The target is a HutD-family protein with the sequence: MAAQVIRPGDRRRVPWRNGAGTTEEVATGPEGPAGRPLWRISVADLGSAPSEFSAFPGTDRIFTVIGEHGVDLDSGHGSRSLDPWHPYPFAGEDAPHCVPRGATRAFNVMTERGAATAAVGYFTLDTAFDTAADGVTALYVRSGSVQAGTERVAPGDCVLIRGQAVTLRASSATGLLVRIEPTSSL

The starting minibinder has the sequence: MKKRLKIRNPDFSGYIFGGDSDLTIEEVKEYVKEELGEEELKKFEKILEDPELKKKYDKLRAKFFR

In silico complex, binder last:
């Protein structure tokens, strides 16, 4: 199955224990040796109130604000101001304190350290692009419409591509492009 | 005219990892200037001048473009 679209209505939503936000699971990879998925993609509604992120030891995270307002993160190793649509990597051990500058949302990619790696970039697509046949490519559309093979990917959708190369086509689309690769083959 | 896939990754202060892997460095600079302006172009040029940053940029670009 080359391209799988995960629309907002297809995602399981889970409120945070502290009530400060909710998380939607977009997709997960296969279970790894630690009994957790090798990778996870999720979208969080952060609200506007300060909150504490959970620690996830043994993971690497890439956190991208995708709402209208940025956030400030404080991990005890310094403070960082994050604007929307700028991916930010950090170690799962960090568990930063988050202060949104207004009600906002975030896109998260988390990988098991040593088992998988990820990269996230903000894309602009105006003609065509062929994805890699190996690993996992995901696309979260901010604006425009992307045709992924035979699938239409609209703003707010995420498409997951694996198993074979897929041609992405658009006349003017933007969003997040995700690459996830296993660190070891098999 | 030569608009394809362009990628920005703020590990490098929002710098763009240009589109097609066949683009020259000068073509990538042109995209950065056109899309993000002179301030971001200066940041991108600093990446190209620092061997350690350039190495990281090349590794990251390769993850998106074969």
């Amino acid at each position: 199955m080359a391209a799988q679209v995960i629309r907002p209505g297809d995602r399981r939503r889970v409120p945070w224990r502290n009530g400060a936000g909710t998380t939607e699971e977009v997709a997960t990879g296969p279970e790894g040796p630690a009994g957790r998925p090798l990778w996870r993609i999720s979208v969080a509604d952060l609200g506007s109130a300060p909150s504490e992120f959970s620690a996830f030891p043994g993971t690497d995270r890439i956190f991208t604000v995708i709402g209208e307002h940025g956030v400030d993160l404080d991990s005890g190793h310094g403070s960082r101001s994050l604007d929307p649509w700028h991916p930010y990597p950090f170690a799962g051990e960090d568990a930063p304190h988050c202060v949104p500058r207004g009600a906002t949302r975030a896109f998260n990619v988390m990988t098991e350290r040593g088992a998988a790696t990820a990269a996230v970039g903000y894309f602009t697509l105006d003609t065509a692009f062929d994805t890699a046949a190996d690993g996992v490519t995901a696309l979260y559309v901010r604006s425009g419409s992307v045709q992924a093979g035979t699938e239409r990917v609209a703003p707010g959708d995420c498409v997951l591509i694996r198993g074979q190369a897929v041609t992405l086509r658009a006349s003017s689309a933007t969003g997040l492009l995700v690459r996830i690769e296993p660190t070891s083959s098999l | 005219m030569k608009k394809r896939l362009k990628i920005r990754n703020p590990d490098f202060s929002g710098y763009i990892f240009g589109g097609d892997s066949d683009l020259t460095i000068e073509e990538v600079k042109e995209y950065v200037k056109e899309e993000l302006g002179e301030e971001e172009l200066k940041k991108f040029e600093k990446i190209l001048e620092d061997p350690e940053l350039k190495k990281k940029y090349d590794k990251l670009r390769a993850k998106f473009f074969r």

Every structure here is a prediction, and every binding outcome is inferred from those structures rather than measured.

The first round changes binder Lys3 to Arg and Phe65 to Ile. Relative to the baseline (the best design so far, here the starting one), the variant is predicted to bind worse. Both positions lie in loops, but neither design can be placed reliably on the target, so no contact explains the difference.

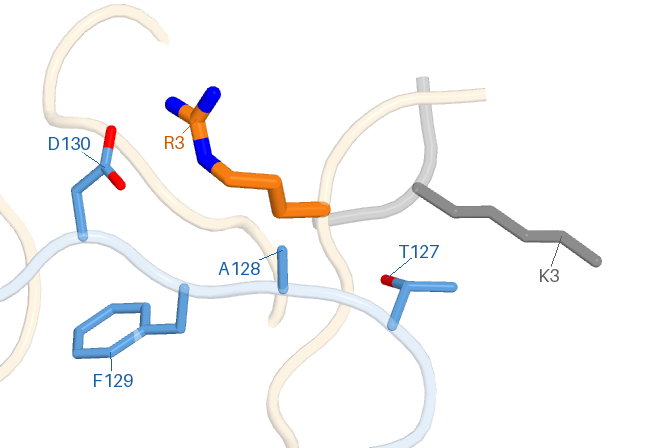
Binder Lys3 to Arg is shown with target Thr127 through Asp130, with the old side chain gray, the new one orange and target residues blue. These views use one predicted model apiece and draw its polar contacts as dashes; the text follows the consensus of the predictions, so the two can differ.

Round two changes Lys6 to Tyr in the binder's first strand and Phe64 to Ile in its third helix. This variant is predicted to bind more loosely. Its placement is again uncertain, leaving the cause unknown, and the baseline stands.

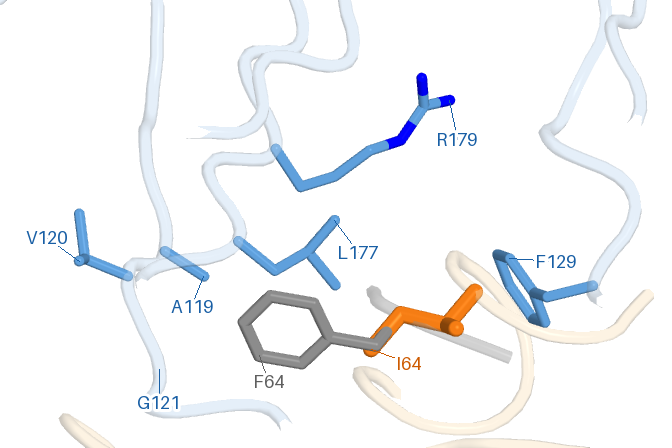
Binder Phe64 to Ile is shown with target Ala119, Val120, Leu177 and Arg179.

Round three pairs Arg8 to Met, in the binder's first strand, with Phe64 to Lys. Against the baseline, the variant loses on predicted affinity. There is no dependable interface to interpret, and both substitutions are dropped.

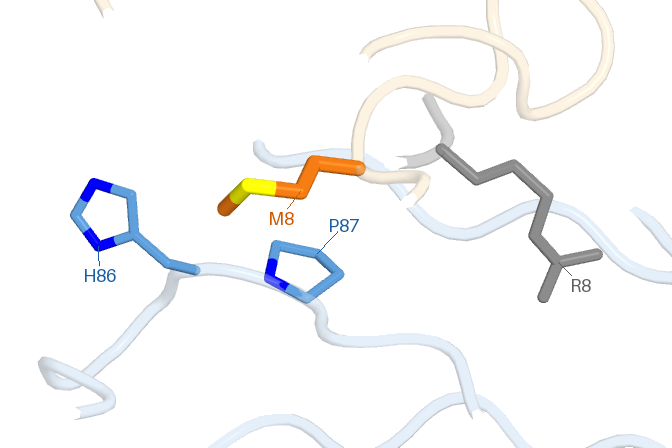
Binder Arg8 to Met is shown with target His86 and Pro87.

Round four changes binder Arg8 to Gln and Phe64 to Tyr. Together they reduce modelled affinity, although position 64 stays aromatic. The complex remains too uncertain to say why, and neither is kept.

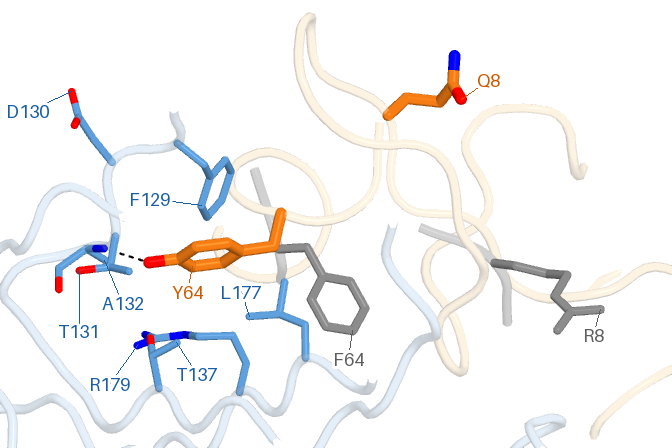
Binder Arg8 to Gln and Phe64 to Tyr are shown with target Phe129, Asp130, Leu177 and Arg179.

Round five changes binder Lys6 to Phe and Lys63 to Met. Binding is expected to be stronger than the baseline's, and a well-defined complex emerges. Binder Phe6 forms a backbone-to-backbone hydrogen bond with target Thr124, as paired strands do. In the third helix, binder Met63 rests against target Thr117, Ala118, Ala119, Arg179 and Glu181, with a backbone hydrogen bond to Arg179. A neutral side chain may suit these alanines and the positive arginine better than lysine, though neither substitution can be credited alone. Both enter the baseline.

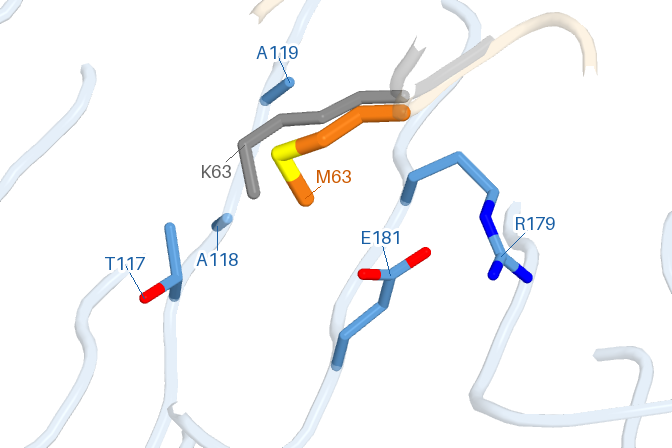
Binder Lys63 to Met is shown with target Thr117, Ala118, Ala119, Arg179 and Glu181.

Round six changes binder Asp11 to Glu and Met63 to Phe. The predicted effect is detrimental, and placement becomes uncertain. In the baseline, first-strand Asp11 only grazes target Pro89, whereas Met63 covers the patch around target Ala119. A rigid ring may fit there less well than flexible methionine. The baseline stands.

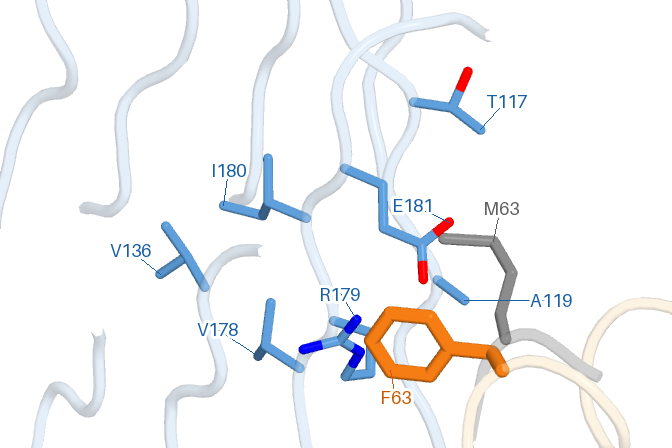
Binder Met63 to Phe is shown with target Thr117, Ala119, Arg179 and Glu181.

Round seven changes binder Leu5 to Gln and Phe64 to Arg. Relative to the baseline, the variant is predicted to bind far worse and is discarded. Binder Leu5 lies against target Phe123, Leu125 and Phe129, and binder Phe64 against target Ala119, Val120, Leu177 and Arg179. The variant has no reliable placement, plausibly because polar groups now face two largely hydrophobic patches.

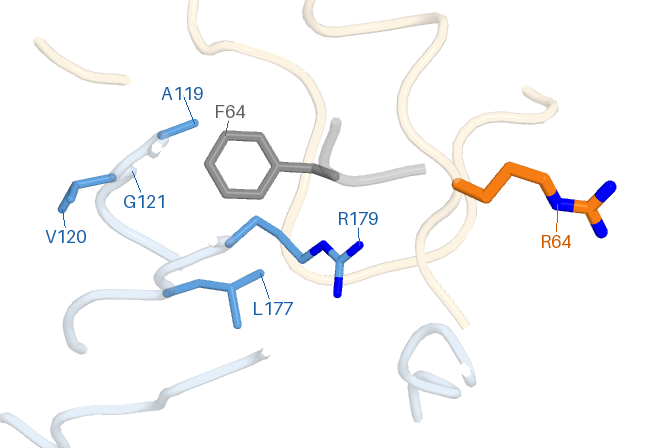
Binder Phe64 to Arg is shown with target Ala119, Val120, Leu177 and Arg179.

Round eight changes Lys2 to Ile in the binder's opening loop and Gly18 to Ile in its second strand. The variant is predicted to bind about as tightly as the baseline. The original residues only brush target Thr127 and Phe129, respectively, and neither isoleucine makes a lasting contact. Binder Leu5 trades target Leu125 for Leu177, which binder Ile7 releases. The added hydrophobic groups apparently have little to engage, and neither is kept.

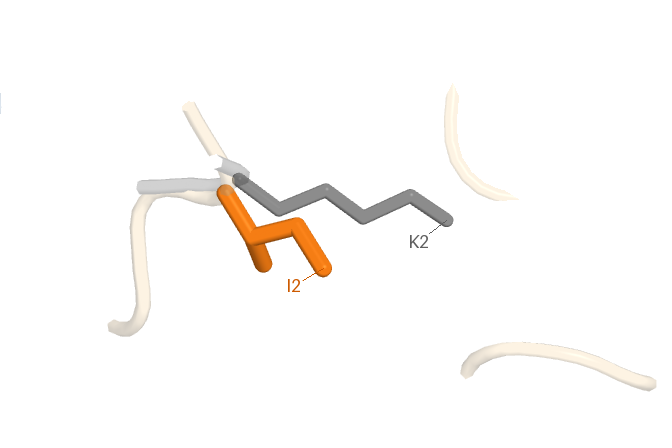
Binder Lys2 to Ile is shown, with no target residue near enough to draw.

Round nine changes binder Phe6 to Lys and Met63 to Leu. Against the baseline, the variant loses on computed affinity and is dropped. The hydrogen bond to target Thr124 and the packing around target Ala119 give way to an uncertain complex. Either the restored lysine or the branched leucine could be responsible.

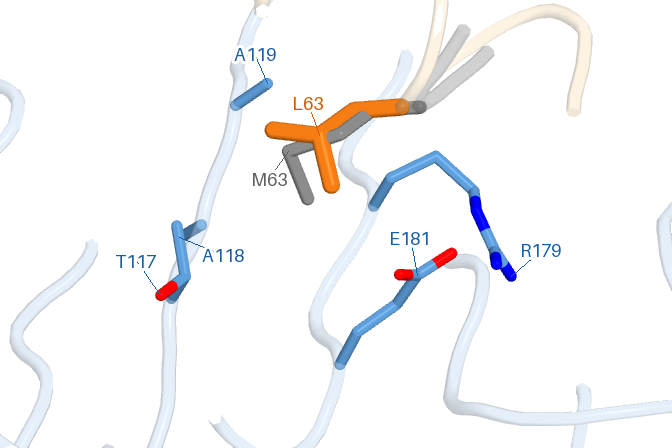
Binder Met63 to Leu is shown with target Thr117, Ala119, Arg179 and Glu181.

Round ten changes binder Arg4 to Tyr and Phe64 to Ala. The pair sharply reduces predicted affinity and leaves no dependable placement. In the baseline, Arg4 makes both a backbone pairing and a salt bridge with target Asp126. Tyrosine lacks the charge for that bridge, and alanine cannot fill the space of binder Phe64, so both may contribute. Neither is kept.

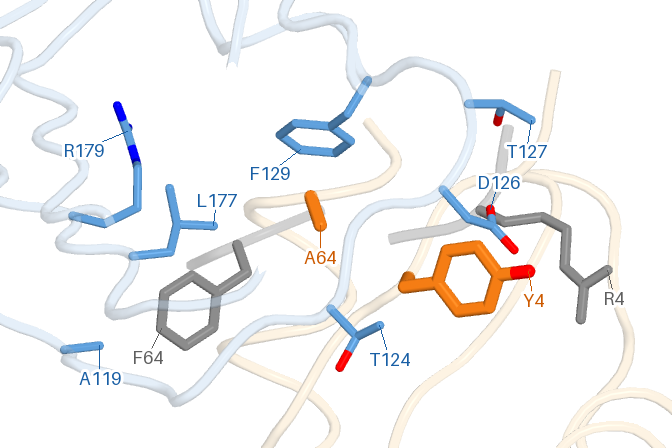
Binder Arg4 to Tyr and Phe64 to Ala are shown with target Ala119, Asp126, Thr127 and Leu177.

Round eleven changes Asp20 to Ser in a binder loop and Leu36 to Tyr in its first helix. Binding is expected to be much stronger than the baseline's. Binder Asp20 sits near the equally negative target Asp130, whereas neutral Ser20 settles against target Phe129. Binder Tyr36 just reaches target Tyr122, while the leucine has no persistent contact.

Elsewhere, binder Lys3 gains packing with target Asp130, binder Arg4 a backbone pairing with target Ala128, and binder Arg8 a hydrogen bond to the backbone of target Trp85. Binder Arg66 loses a salt bridge to target Asp134 but also leaves the like charge of target Arg179. Relief of repulsion is a plausible explanation, although the serine is not tested alone. Both substitutions enter the baseline.

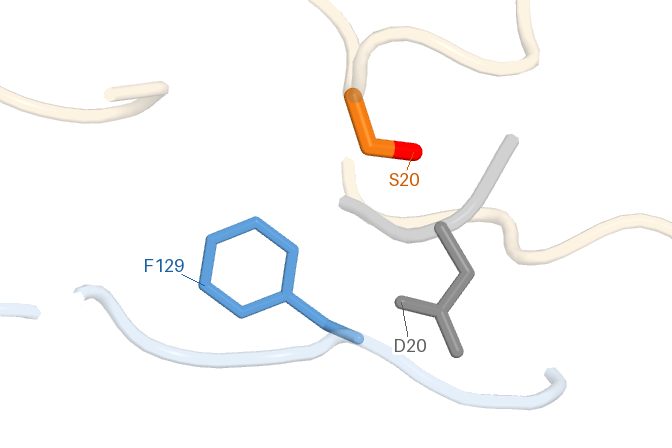
Binder Asp20 to Ser is shown with target Phe129.

Round twelve changes binder Lys3 to Arg and Tyr15 to Lys. The predicted effect is strongly detrimental. Arg3 keeps the salt bridge with target Asp130 but no longer packs against it. In the second strand, Lys15 loses the tyrosine's hydrogen bond and packing with target His86. Binder Tyr31 also releases target Thr124, and binder Arg66 returns to target Asp134 and Arg179. The lost contacts probably contribute together, and the baseline stands.

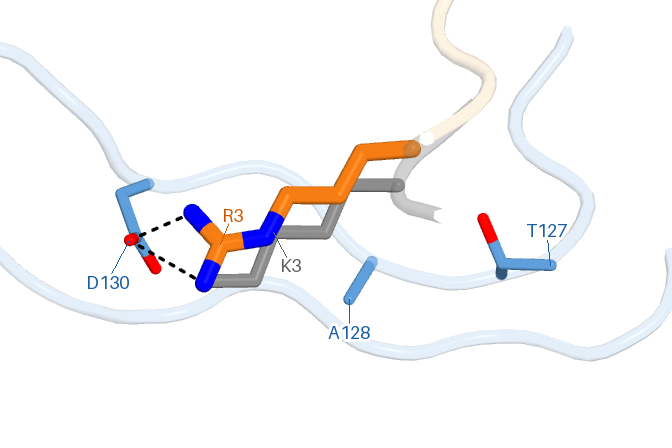
Binder Lys3 to Arg is shown with target Thr127, Ala128 and Asp130.

Round thirteen changes binder Tyr36 to Asn and Phe64 to Asp. Relative to the baseline, the variant is predicted to bind far worse, with no reliable placement. Tyr36 only skims target Tyr122, but Phe64 covers target Ala119, Val120, Gly121, Leu177 and Arg179. A carboxylate on that mostly nonpolar surface seems the likelier cause. Both are dropped.

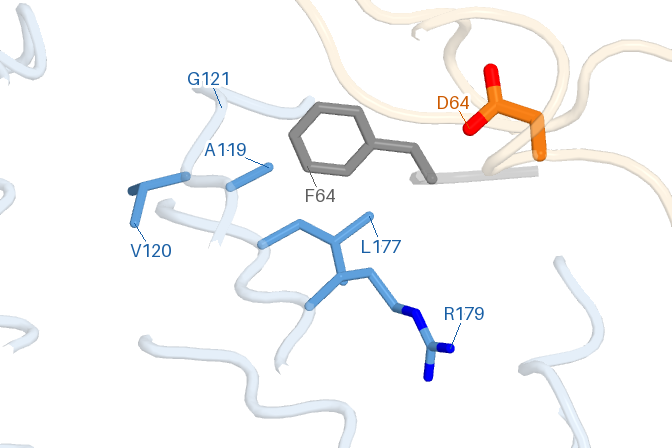
Binder Phe64 to Asp is shown with target Ala119, Val120, Gly121, Leu177 and Arg179.

Round fourteen changes binder Pro10 to Phe and Gly18 to Phe. The variant is predicted to bind more tightly. Pro10 contacts target Pro87, whereas Phe10 lies against target His86; position 18 makes no lasting contact before or after. Binder Arg66 gains packing with target Glu181, while binder Met63 loses its hydrogen bond to target Arg179. Phenylalanine generally suits strands better than proline or glycine, so the benefit may partly lie in the binder's own fold. Both enter the baseline.

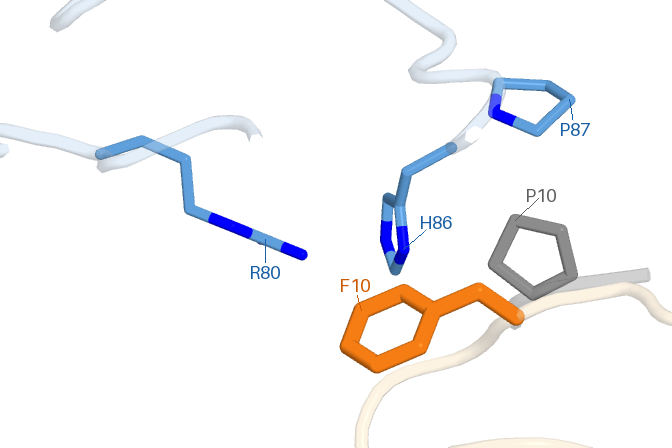
Binder Pro10 to Phe is shown with target Arg80, His86 and Pro87.

Round fifteen changes binder Arg4 to Phe and Phe6 to Lys. Against the baseline, the variant loses heavily on predicted affinity. Phe4 keeps the backbone pairing with target Ala128 but loses the arginine's links to target Asp126 and Thr127. Lys6 still pairs with target Thr124, although binder Tyr31 loses its hydrogen bond there. New contacts, including one from binder Tyr36 to target Asp126, apparently do not compensate, and the baseline stands.

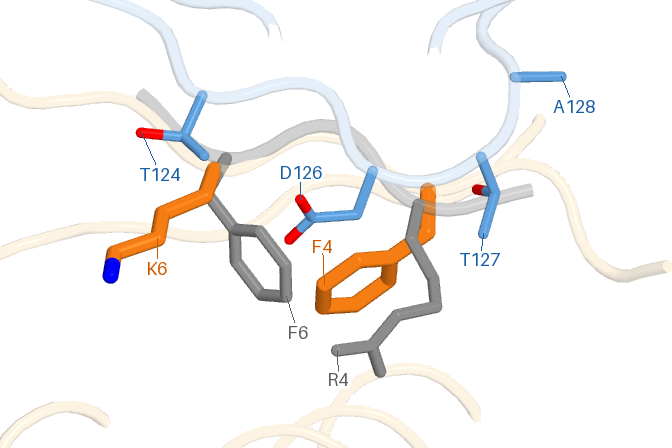
Binder Arg4 to Phe and Phe6 to Lys are shown with target Thr124, Asp126, Thr127 and Ala128.

Round sixteen changes binder Leu5 to Phe and Phe64 to Gln. The pair greatly reduces modelled affinity. Phe5 makes backbone hydrogen bonding with target Thr124 in place of leucine's hydrophobic packing, and Gln64 only brushes the patch that phenylalanine covers. The binder shifts, and its opening loop loses contacts with target Thr127 and Ala128. The ring may be too bulky at position 5 and the amide too polar at 64. Neither is kept.

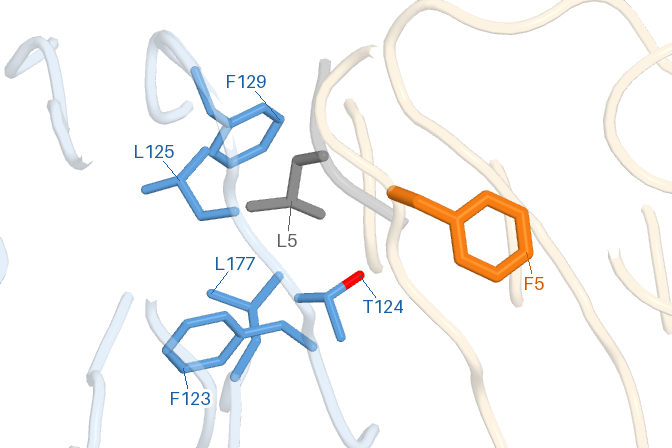
Binder Leu5 to Phe is shown with target Phe123, Thr124, Leu125, Phe129 and Leu177.

Round seventeen changes binder Lys3 to His and Phe6 to Ser. Binding is expected to be much weaker than the baseline's. His3 gives up lysine's packing with target Ala128 and salt bridge with Asp130, and merely grazes target Asp126. Ser6 retains the backbone bond to target Thr124, but binder Arg4 loses its salt bridge to target Asp126. The missing charge pairs may explain the decline, and the baseline stands.

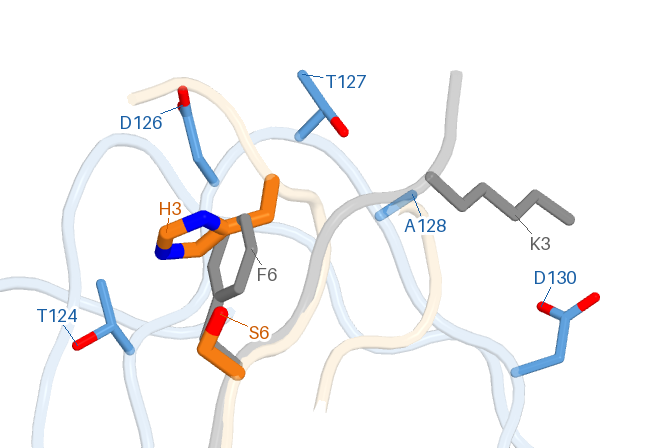
Binder Lys3 to His and Phe6 to Ser are shown with target Thr124, Asp126, Ala128 and Asp130.

The best design is that of round fourteen, predicted to bind far better than the start. It carries Lys6 to Phe, Pro10 to Phe, Gly18 to Phe, Asp20 to Ser, Leu36 to Tyr and Lys63 to Met.

Its sequence is: MKKRLFIRNFDFSGYIFFGSSDLTIEEVKEYVKEEYGEEELKKFEKILEDPELKKKYDKLRAMFFR

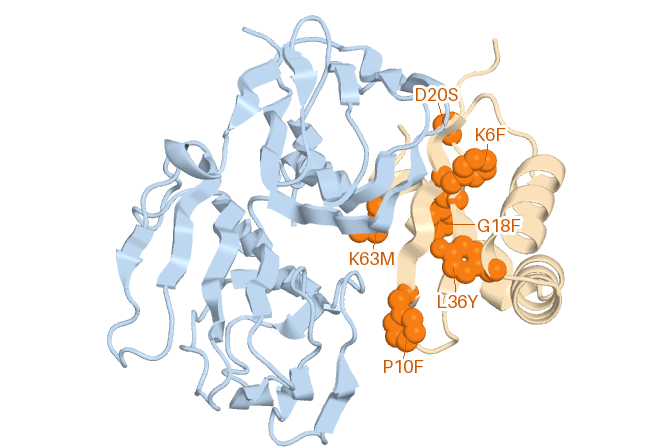
The whole final complex is shown with the target pale blue, the binder pale orange and side chains that differ from the start as orange spheres.

The predictions favor a binder strand whose positions 4, 6 and 8 pair with the target backbone between Tyr122 and Ala128. Along it, aliphatic binder Leu5 and Ile7 cover the hydrophobic surface around target Phe123 and Leu177, while positive binder Lys3 and Arg4 meet target Asp130 and Asp126. On the third helix, they favor flexible Met63 and aromatic Phe64 against the patch around target Ala119. Every variant that replaces Phe64 fares worse, though each also carries a second substitution.

Around this core, the favored binder has phenylalanine at 6, a small neutral residue at 20 beside target Phe129, an aromatic ring at 10 against target His86, and Tyr31 hydrogen-bonded to target Thr124. The predictions argue against negative charge near target Asp130, loss of positive charge at binder positions 3 and 4, polar or bulkier residues at 5, and small, polar or charged residues at 64.